The binder covers a patch of helices and loops on a transcriptional activator from Bacillaceae, a surface where leucine, alanine, histidine and cysteine lie among charged side chains, many of them acidic. The binder is a nanobody, with three recognition loops called CDR1, CDR2 and CDR3. All structures and outcomes here are computed predictions, plausible but unchecked by experiment.

The target sequence, which may be one domain of the protein: MNQKQLVVRHRLRELMVAHDIPSVQELSRRTGIYYATLLNFYHNKFNTFNNRTIATLCEFFDCRIDELIYLDKKELCGA

The starting nanobody: QVQLQESGGGLVQAGGSLRLSCTTSGFTSRIMILSWFRQAPGEEREFVGAIRLLVDRTDYADSVKGRFTISRDNAKNTFYLQMNSLKTEDTAVYYCAASTKIRRFVTSEEAYDYWGQGTQVTVSS

Co-folded model of the target and the binder:
Amino acid sequence: MNQKQLVVRHRLRELMVAHDIPSVQELSRRTGIYYATLLNFYHNKFNTFNNRTIATLCEFFDCRIDELIYLDKKELCGA
Amino acid sequence: QVQLQESGGGLVQAGGSLRLSCTTSGFTSRIMILSWFRQAPGEEREFVGAIRLLVDRTDYADSVKGRFTISRDNAKNTFYLQMNSLKTEDTAVYYCAASTKIRRFVTSEEAYDYWGQGTQVTVSS
């Protein structure tokens, strides 16, 4: 059985726009999350998710987890 | 900043269909949630359905699920409620509502900052 290649993507920029948060620096100030952590999140530069960071962002934006992060599909391999 | 105008209400026989329209204007690119509510005489306003635009996901009240469908025409800035298999219990003033913020819970009136004036739907037996 062939598996789809899945990657996790985020909508952090979209959520920031919807809530009038102009920068990752401002988001860091408002949430208490370290700037470097948010910057890595924003630029897709980490291989792990801190569950507290996810929960804090969902609470801050009043959003569902699937509005913050989602699975992105790539073409099926082995057709 | 966001204005909403409902149309398409009227009188319809039970079992019939009707399509409501909600035209949006102003800062429409800022809208994140569009919803329909309804209010029967002497009752509180109740949730009918919503679309979460960020993820293109619809949710419906149990009382209308399977009979009502939400759709959009982005070119016309118009949001629709297709109502099929109408019942006399569906008689109400129908309102469209919008939020420019993401809301985890969309069924409460407090989630929405912008409201239309309402359109009457009357379902006769």
């Amino acid at each position: 059985m062939n598996q789809k290649q899945l990657v996790v993507r985020h909508r952090l920029r979209e959520l920031m726009v919807a809530h009038d948060i102009p920068s990752v620096q401002e988001l860091s100030r408002r949430t208490g999350i370290y700037y470097a952590t948010l910057l890595n999140f924003y630029h897709n530069k980490f291989n792990t998710f801190n569950n507290r960071t996810i929960a804090t962002l969902c609470e801050f934006f009043d959003c569902r987890i699937d509005e913050l992060i989602y699975l992105d599909k790539k073409e099926l391999c082995g057709a | 900043q966001v204005q909403l105008q409902e149309s398409g209400g009227g009188l319809v026989q039970a079992g019939g269909s009707l399509r409501l329209s909600c035209t949006t204007s102003g800062f429409t690119s800022r809208i994140m949630i569009l919803s329909w509510f309804r209010q029967a005489p002497g009752e509180e306003r109740e949730f009918v359905g919503a679309i979460r635009l960020l993820v293109d996901r619809t949710d419906y009240a149990d009382s209308v699920k399977g009979r009502f469908t939400i759709s959009r025409d982005n070119a016309k800035n118009t949001f629709y409620l297709q109502m099929n298999s109408l019942k006399t219990e569906d008689t109400a003033v129908y309102y469209c509502a919008a939020s420019t913020k993401i809301r985890r819970f969309v069924t409460s009136e407090e989630a929405y900052d912008y409201w239309g004036q309402g359109t009457q739907v009357t379902v006769s037996s």

Numbering runs sequentially along each chain and follows no antibody scheme. In the starting CDR1, Arg30 forms a salt bridge with the target's Asp20, and Met32 touches its Ala18. In CDR2, Arg52 lies against the target's Arg64, Leu54 against its Arg11, Glu14 and Leu15, and Val55 against its Glu67, while Arg57 pairs with its Asp66. In CDR3, Ile102 rests on the target's Leu15, His19 and Cys63, and Arg104 engages its Cys58, Asp62 and Cys63. Each mutant is made from the best nanobody so far, the incumbent, and compared with it.

What is the predicted binding outcome of histidine in place of Val55? A large reduction. Valine in this CDR2 position sits against the target's Glu67, whereas with histidine the model cannot place the nanobody with confidence. The larger, more polar ring may not fit the available space. The starting design remains the incumbent.

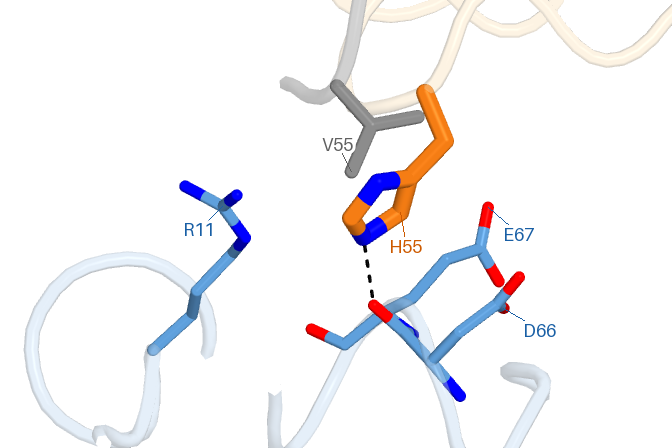
Histidine in place of Val55 near the target's Arg11, Asp66 and Glu67, with the old side chain gray, the new one orange and target residues blue. Dashes in these pictures mark polar contacts in a single prediction; some don't hold up in repeat predictions, and the text doesn't count them.

Is the mutant with valine in place of Leu53 and asparagine in place of Ile102 an improvement over the incumbent? Yes, a predicted improvement, and both edits carry forward. Position 53 in CDR2 has no lasting target contact before or after. In CDR3, Asn102 still touches the target's Leu15 and His19 and leaves Cys63, while adding hydrogen bonds to Glu67, to the backbone of Asp62 and, through its own backbone, to His19. Elsewhere, the binder's Arg52 gains a salt bridge with the target's Glu67, and its Arg30 loses the one with Asp20. The new hydrogen bonds are a plausible cause, but neither edit is tested alone.

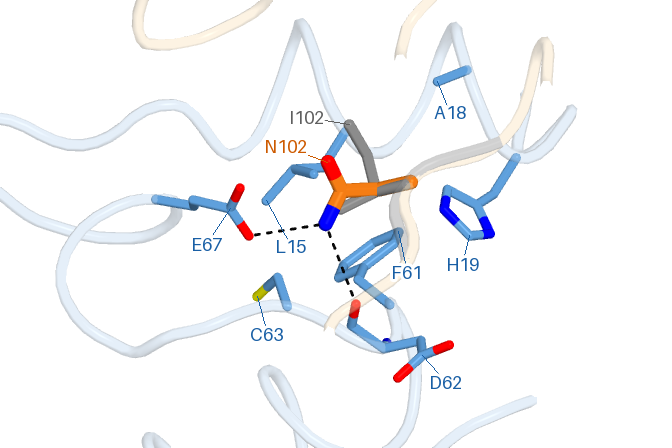
Asparagine in place of Ile102, among the target's Leu15, His19, Asp62, Cys63 and Glu67.

Does threonine in place of Asn102 cost us anything in binding? No, it is predicted to gain binding, and this mutant becomes the incumbent. Threonine trades asparagine's bonds to the target's Asp62 and Glu67 for hydrogen bonds to His19 and the backbone of Phe61, and nestles against Leu15 and Cys63. Its hydroxyl and methyl groups seem to suit a partly polar, partly greasy site. The binder's Arg30 also recovers its salt bridge and Arg103 gains a backbone bond with the target's Asp62, though Arg104 loses its bond to the target's Cys58.

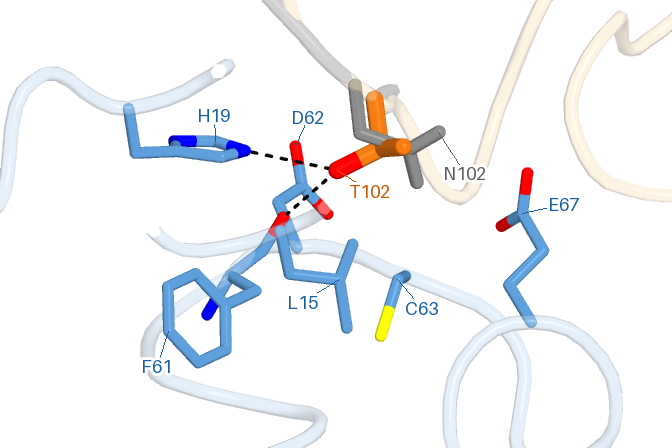
Threonine in place of Asn102, with the target's Leu15, His19, Phe61 and Cys63.

How is the favourability of binding affected by tryptophan in place of both Met32 and Arg104? It is about the same in the model, so the incumbent stays. In CDR1, Trp32 extends methionine's contact with the target's Ala18 to Glu14 and Leu15, but the binder's Leu54 loses those same two neighbours. In CDR3, Trp104 keeps the backbone bonds to the target's Asp62 and reaches Arg64, without arginine's salt bridge. The binder's Arg30 loses its salt bridge too. Gains and losses may cancel.

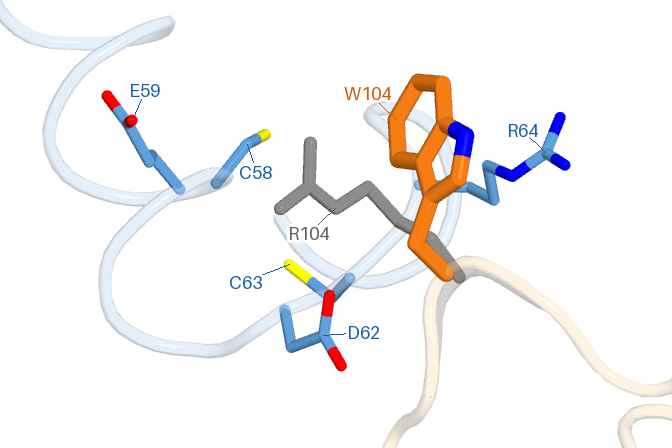
Tryptophan in place of Arg104, beside the target's Asp62, Cys63 and Arg64.

What is the binding outcome of glutamate in place of Arg104? A large predicted reduction. The backbone hydrogen bonds to the target's Asp62 survive, but contact with Cys63 goes, and the salt bridge gives way to two negative charges close together. Since neutral tryptophan is tolerated here in the previous mutant, albeit with a second edit, repulsion probably explains more than the missing bridge does.

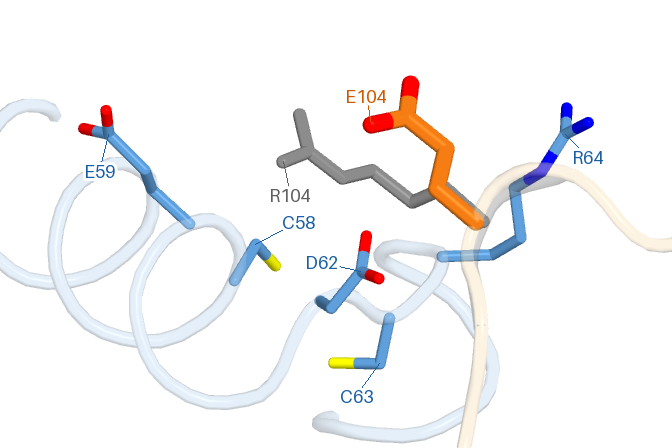
Glutamate in place of Arg104, beside the target's Glu59, Asp62 and Cys63.

Does tryptophan in place of Arg30 improve on the incumbent? No, predicted binding is on par, and arginine stays. The salt bridge from CDR1 to the target's Asp20 disappears, and tryptophan finds no stable partner. That bridge appears to be worth little, as is common for charge pairs exposed to water.

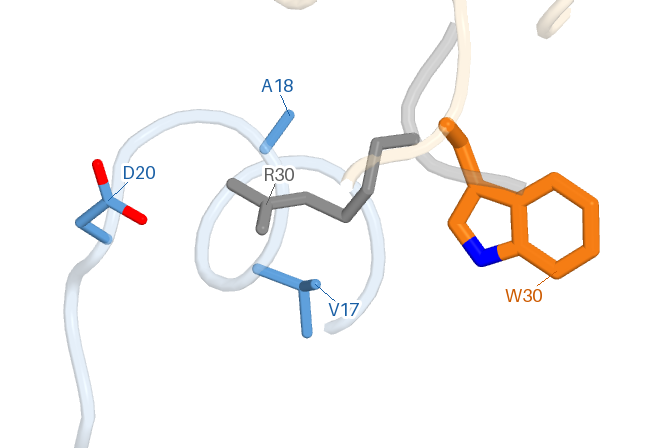
Tryptophan in place of Arg30, with the target's Val17, Ala18 and Asp20.

Does valine in place of Thr102 cost us anything? Yes, it loses binding in the model. Valine has nearly threonine's shape, with a methyl where the hydroxyl was. It touches the target's Leu15, His19 and Cys63, but its side chain cannot hydrogen-bond to His19 or Phe61. The binder's Arg103 also loses its backbone bond, while Arg104 regains one to the target's Cys58. So close a comparison suggests that the hydroxyl matters.

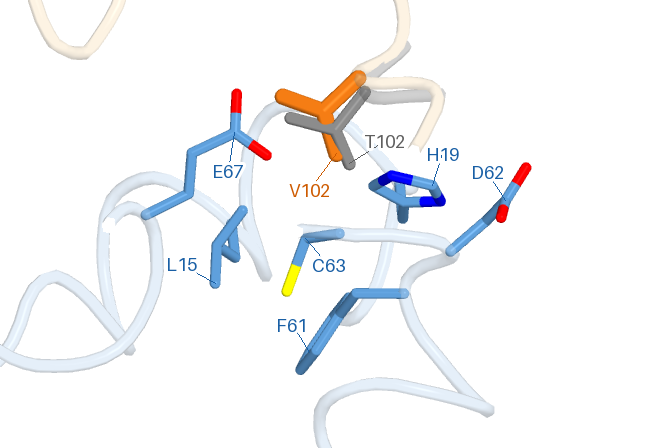
Valine in place of Thr102, among the target's Leu15, His19, Phe61 and Cys63.

How does the favourability of binding respond to serine in place of Lys101? It is predicted to go down. In the incumbent, this CDR3 lysine lies along the target's His19, whereas serine only grazes Ala18 and His19. Lysine offers a long hydrocarbon stem as well as a charge, and serine is probably too short to supply the same contact.

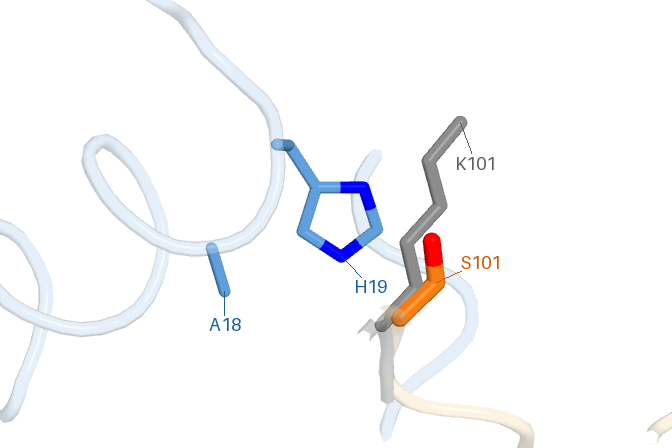
Serine in place of Lys101, next to the target's Ala18 and His19.

What happens to binding with tyrosine in place of Thr102? The model predicts a steep reduction. Threonine's fit among the target's Leu15, His19, Phe61 and Cys63 gives way to a complex with no reliable arrangement. Tyrosine also has a hydroxyl, but carries it at the end of a ring that is probably too big for this site.

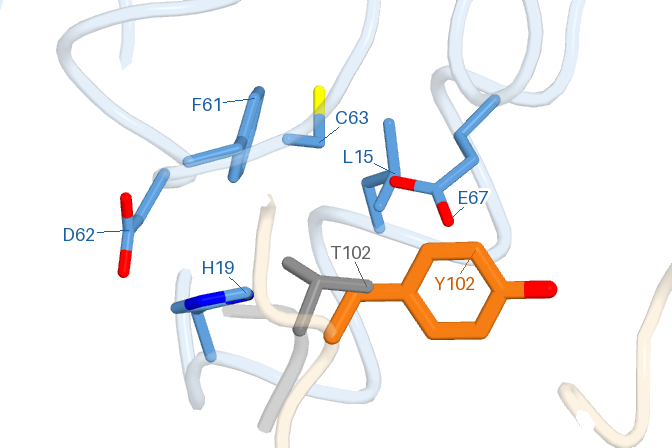
Tyrosine in place of Thr102, with the target's Leu15, His19, Phe61 and Cys63.

Is the mutant with lysine in place of Arg103 and asparagine in place of Arg104 an improvement? No, it is a predicted step backward. Both CDR3 positions keep their backbone bonds to the target's Asp62, but Asn104 lacks the salt bridge to that residue and the contact with Cys63. A new bridge from the binder's Lys101 to the target's Asp20 does not make up the difference. The lost contacts point to position 104, although the two edits cannot be separated.

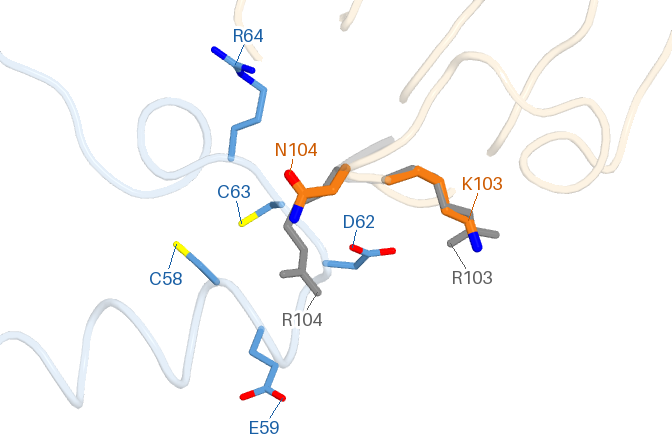
Lysine in place of Arg103 and asparagine in place of Arg104, near the target's Asp62, Cys63 and Arg64.

Is there a cost to phenylalanine in place of Leu54? Yes, predicted binding weakens. The ring keeps this CDR2 position's contacts with the target's Arg11, Glu14 and Leu15 and reaches Glu67, and its backbone gains a hydrogen bond to Arg11. These contacts do not explain the loss: touching more of the target need not mean fitting it better.

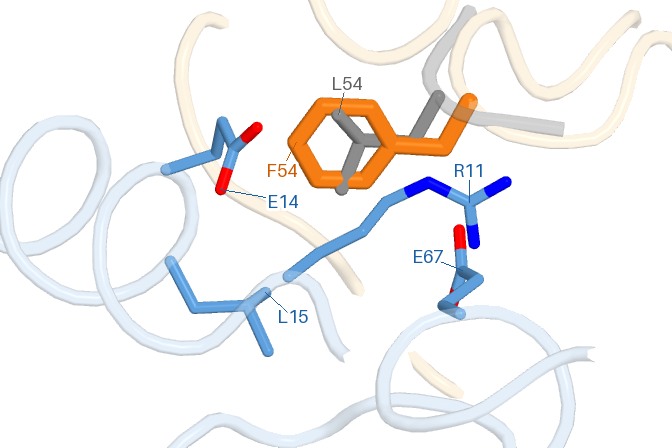
Phenylalanine in place of Leu54, among the target's Arg11, Glu14, Leu15 and Glu67.

How is the favourability of binding affected by tryptophan in place of Thr102? It falls sharply in the prediction. Where threonine hydrogen-bonds to the target's His19 and Phe61, the largest side chain leaves the nanobody's placement uncertain. Together with tyrosine, this suggests a tight limit on size.

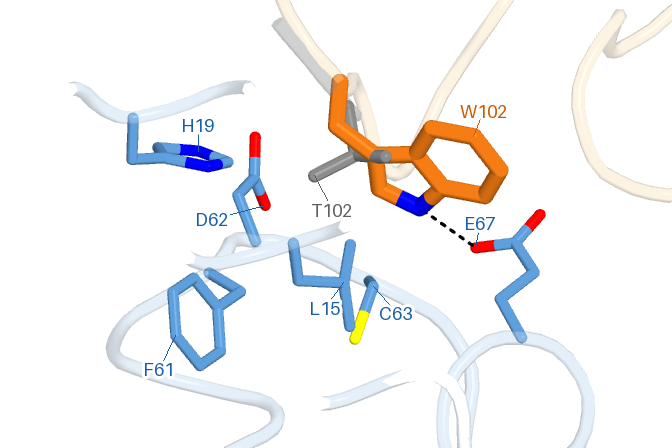
Tryptophan in place of Thr102, with the target's Leu15, His19, Phe61 and Cys63.

What is the binding outcome of aspartate in place of Leu54? A large computed reduction, with no trustworthy arrangement of the complex. Leucine covers the target's Arg11, Glu14 and Leu15. Aspartate would remove that greasy cover and bring a negative charge near the target's Glu14 and Glu67, which probably outweighs any attraction to Arg11.

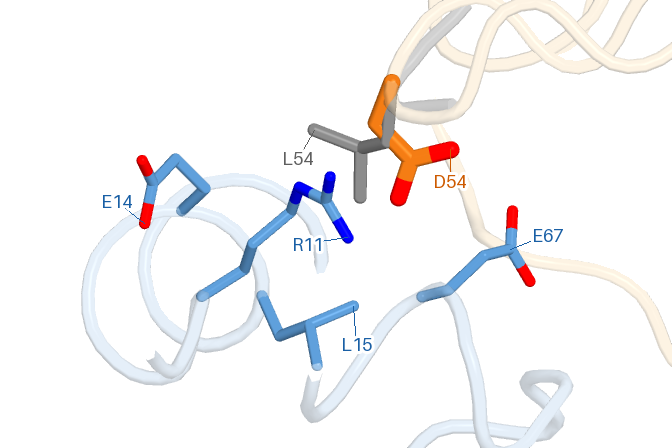
Aspartate in place of Leu54, laid onto the incumbent's pose beside the target's Arg11, Glu14, Leu15 and Glu67.

Is threonine in place of Lys101 an improvement over the incumbent? No, modelled binding takes a step backward. Like serine, threonine merely brushes the target's Ala18 and His19, where lysine rests against the histidine. The binder's neighbouring Thr102 also loses contact with the target's Leu15. A short side chain again seems unable to stand in for lysine.

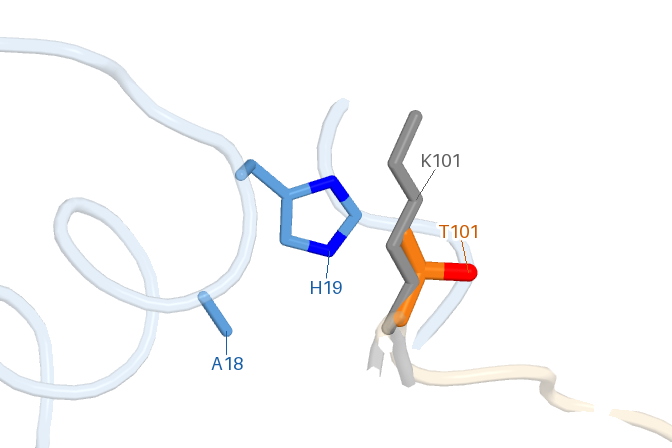
Threonine in place of Lys101, next to the target's Ala18 and His19.

Do histidine in place of Arg30 and tyrosine in place of Thr102 cost us anything? Yes, a great deal of predicted binding is lost. The incumbent's residues engage the target's Asp20 and the site around His19, but this mutant cannot be placed well enough to read its contacts. Tyrosine alone already has this effect, so the result says little about histidine, except that it brings no rescue.

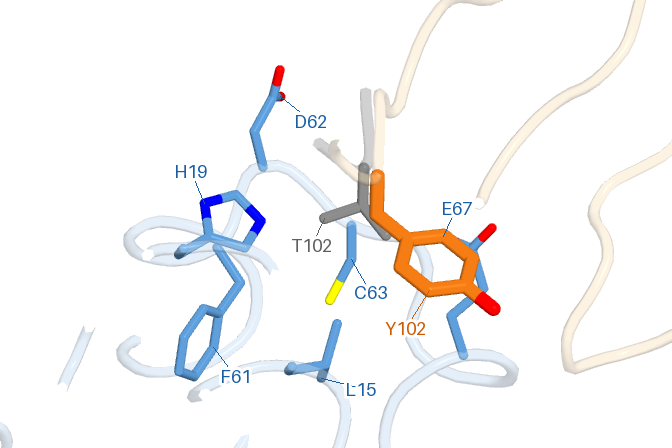
Tyrosine in place of Thr102 in the double mutant, with the target's Leu15, His19, Phe61 and Cys63.

How does the favourability of binding change with glycine in place of Arg103? It is predicted to drop steeply, and the model settles on no convincing complex. Arginine's only steady contact is a backbone-to-backbone hydrogen bond with the target's Asp62, which glycine could in principle make. Glycine is much more flexible, however, and may let this stretch of CDR3 lose its shape.

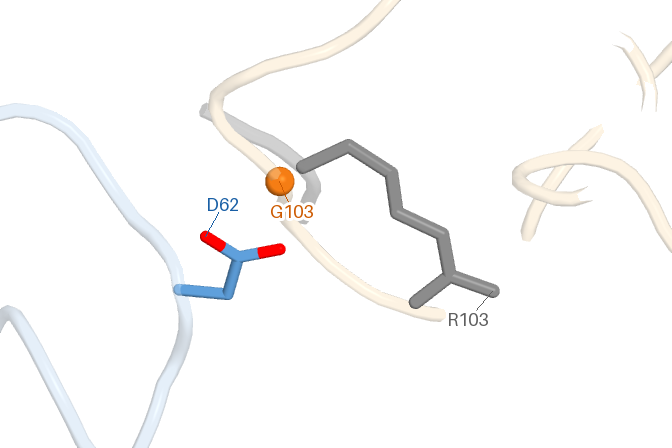
Glycine in place of Arg103, beside the target's Asp62.

What is the binding outcome of serine in place of Phe105? A predicted improvement, and this mutant takes over as the incumbent. Neither residue at this CDR3 position keeps contact with the target, so the effect appears indirect. The target's Asp20 switches its salt bridge from the binder's Arg30 to Lys101. Removing the bulky ring may let the loop settle differently, though the contacts do not establish why it helps.

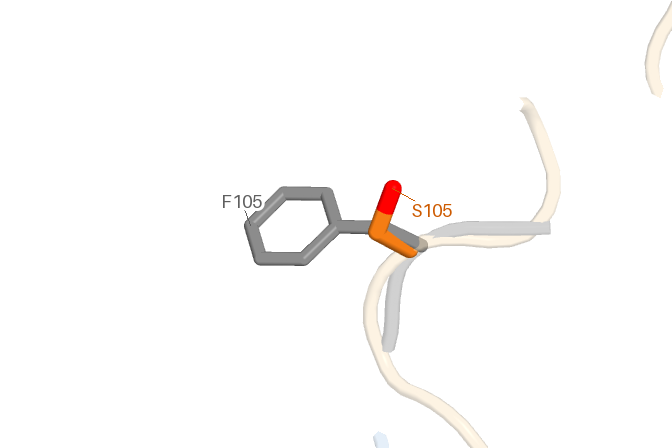
Serine in place of Phe105, with no target residue close enough to be drawn.

Is the mutant with tryptophan in place of both Thr100 and Lys101 an improvement? No, it is predicted to be a long step backward, and neither edit is kept. Position 100 in CDR3 only skims the target's Ala18 either way. Trp101 lies against the target's Ala18 and His19 but cannot form the salt bridge to Asp20, which returns to the binder's Arg30. Thr102 loses its contact with the target's Leu15 and a bond from its own backbone to His19. The added bulk may displace the loop, but neither tryptophan can be singled out.

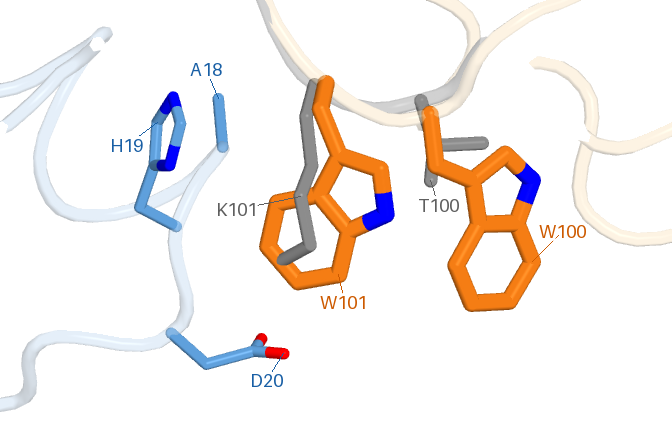
Tryptophan in place of both Thr100 and Lys101, near the target's Ala18, His19 and Asp20.

The best design overall has valine in place of Leu53, threonine in place of Ile102 and serine in place of Phe105. Its predicted binding is far better than that of the start, and its interface is modelled with confidence.

Its sequence is: QVQLQESGGGLVQAGGSLRLSCTTSGFTSRIMILSWFRQAPGEEREFVGAIRVLVDRTDYADSVKGRFTISRDNAKNTFYLQMNSLKTEDTAVYYCAASTKTRRSVTSEEAYDYWGQGTQVTVSS

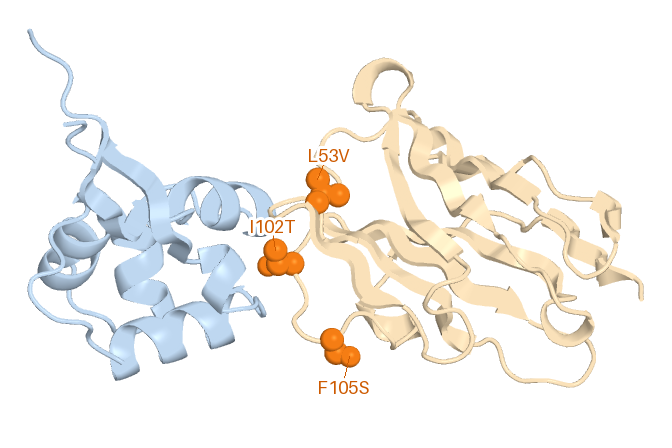
The whole final complex, with the target pale blue, the binder pale orange and the side chains that differ from the start as orange spheres.

Against this target, the predictions favor an interface carried by binder positions 101 to 104, with support from CDR2. Position 102 does best with a small side chain that both packs and hydrogen-bonds, as threonine does among the target's Leu15, His19, Phe61 and Cys63. Position 101 favors a long, positive lysine that reaches the target's His19 and Asp20. Positions 103 and 104 hold the target's Asp62 through their backbones, and arginine at 104 adds a complementary charge. In CDR2, modest hydrophobic side chains are preferred, leucine at 54 and valine at 55. Off the contact surface, serine is favored over phenylalanine at 105, while the salt bridge from position 30 appears dispensable.

The predictions most strongly disfavor a binder with aromatic rings at 102, negative charge at 54 or 104, histidine at 55, glycine at 103, or tryptophans at 100 and 101 together. They also count against short side chains at 101, phenylalanine at 54 and loss of the hydroxyl at 102.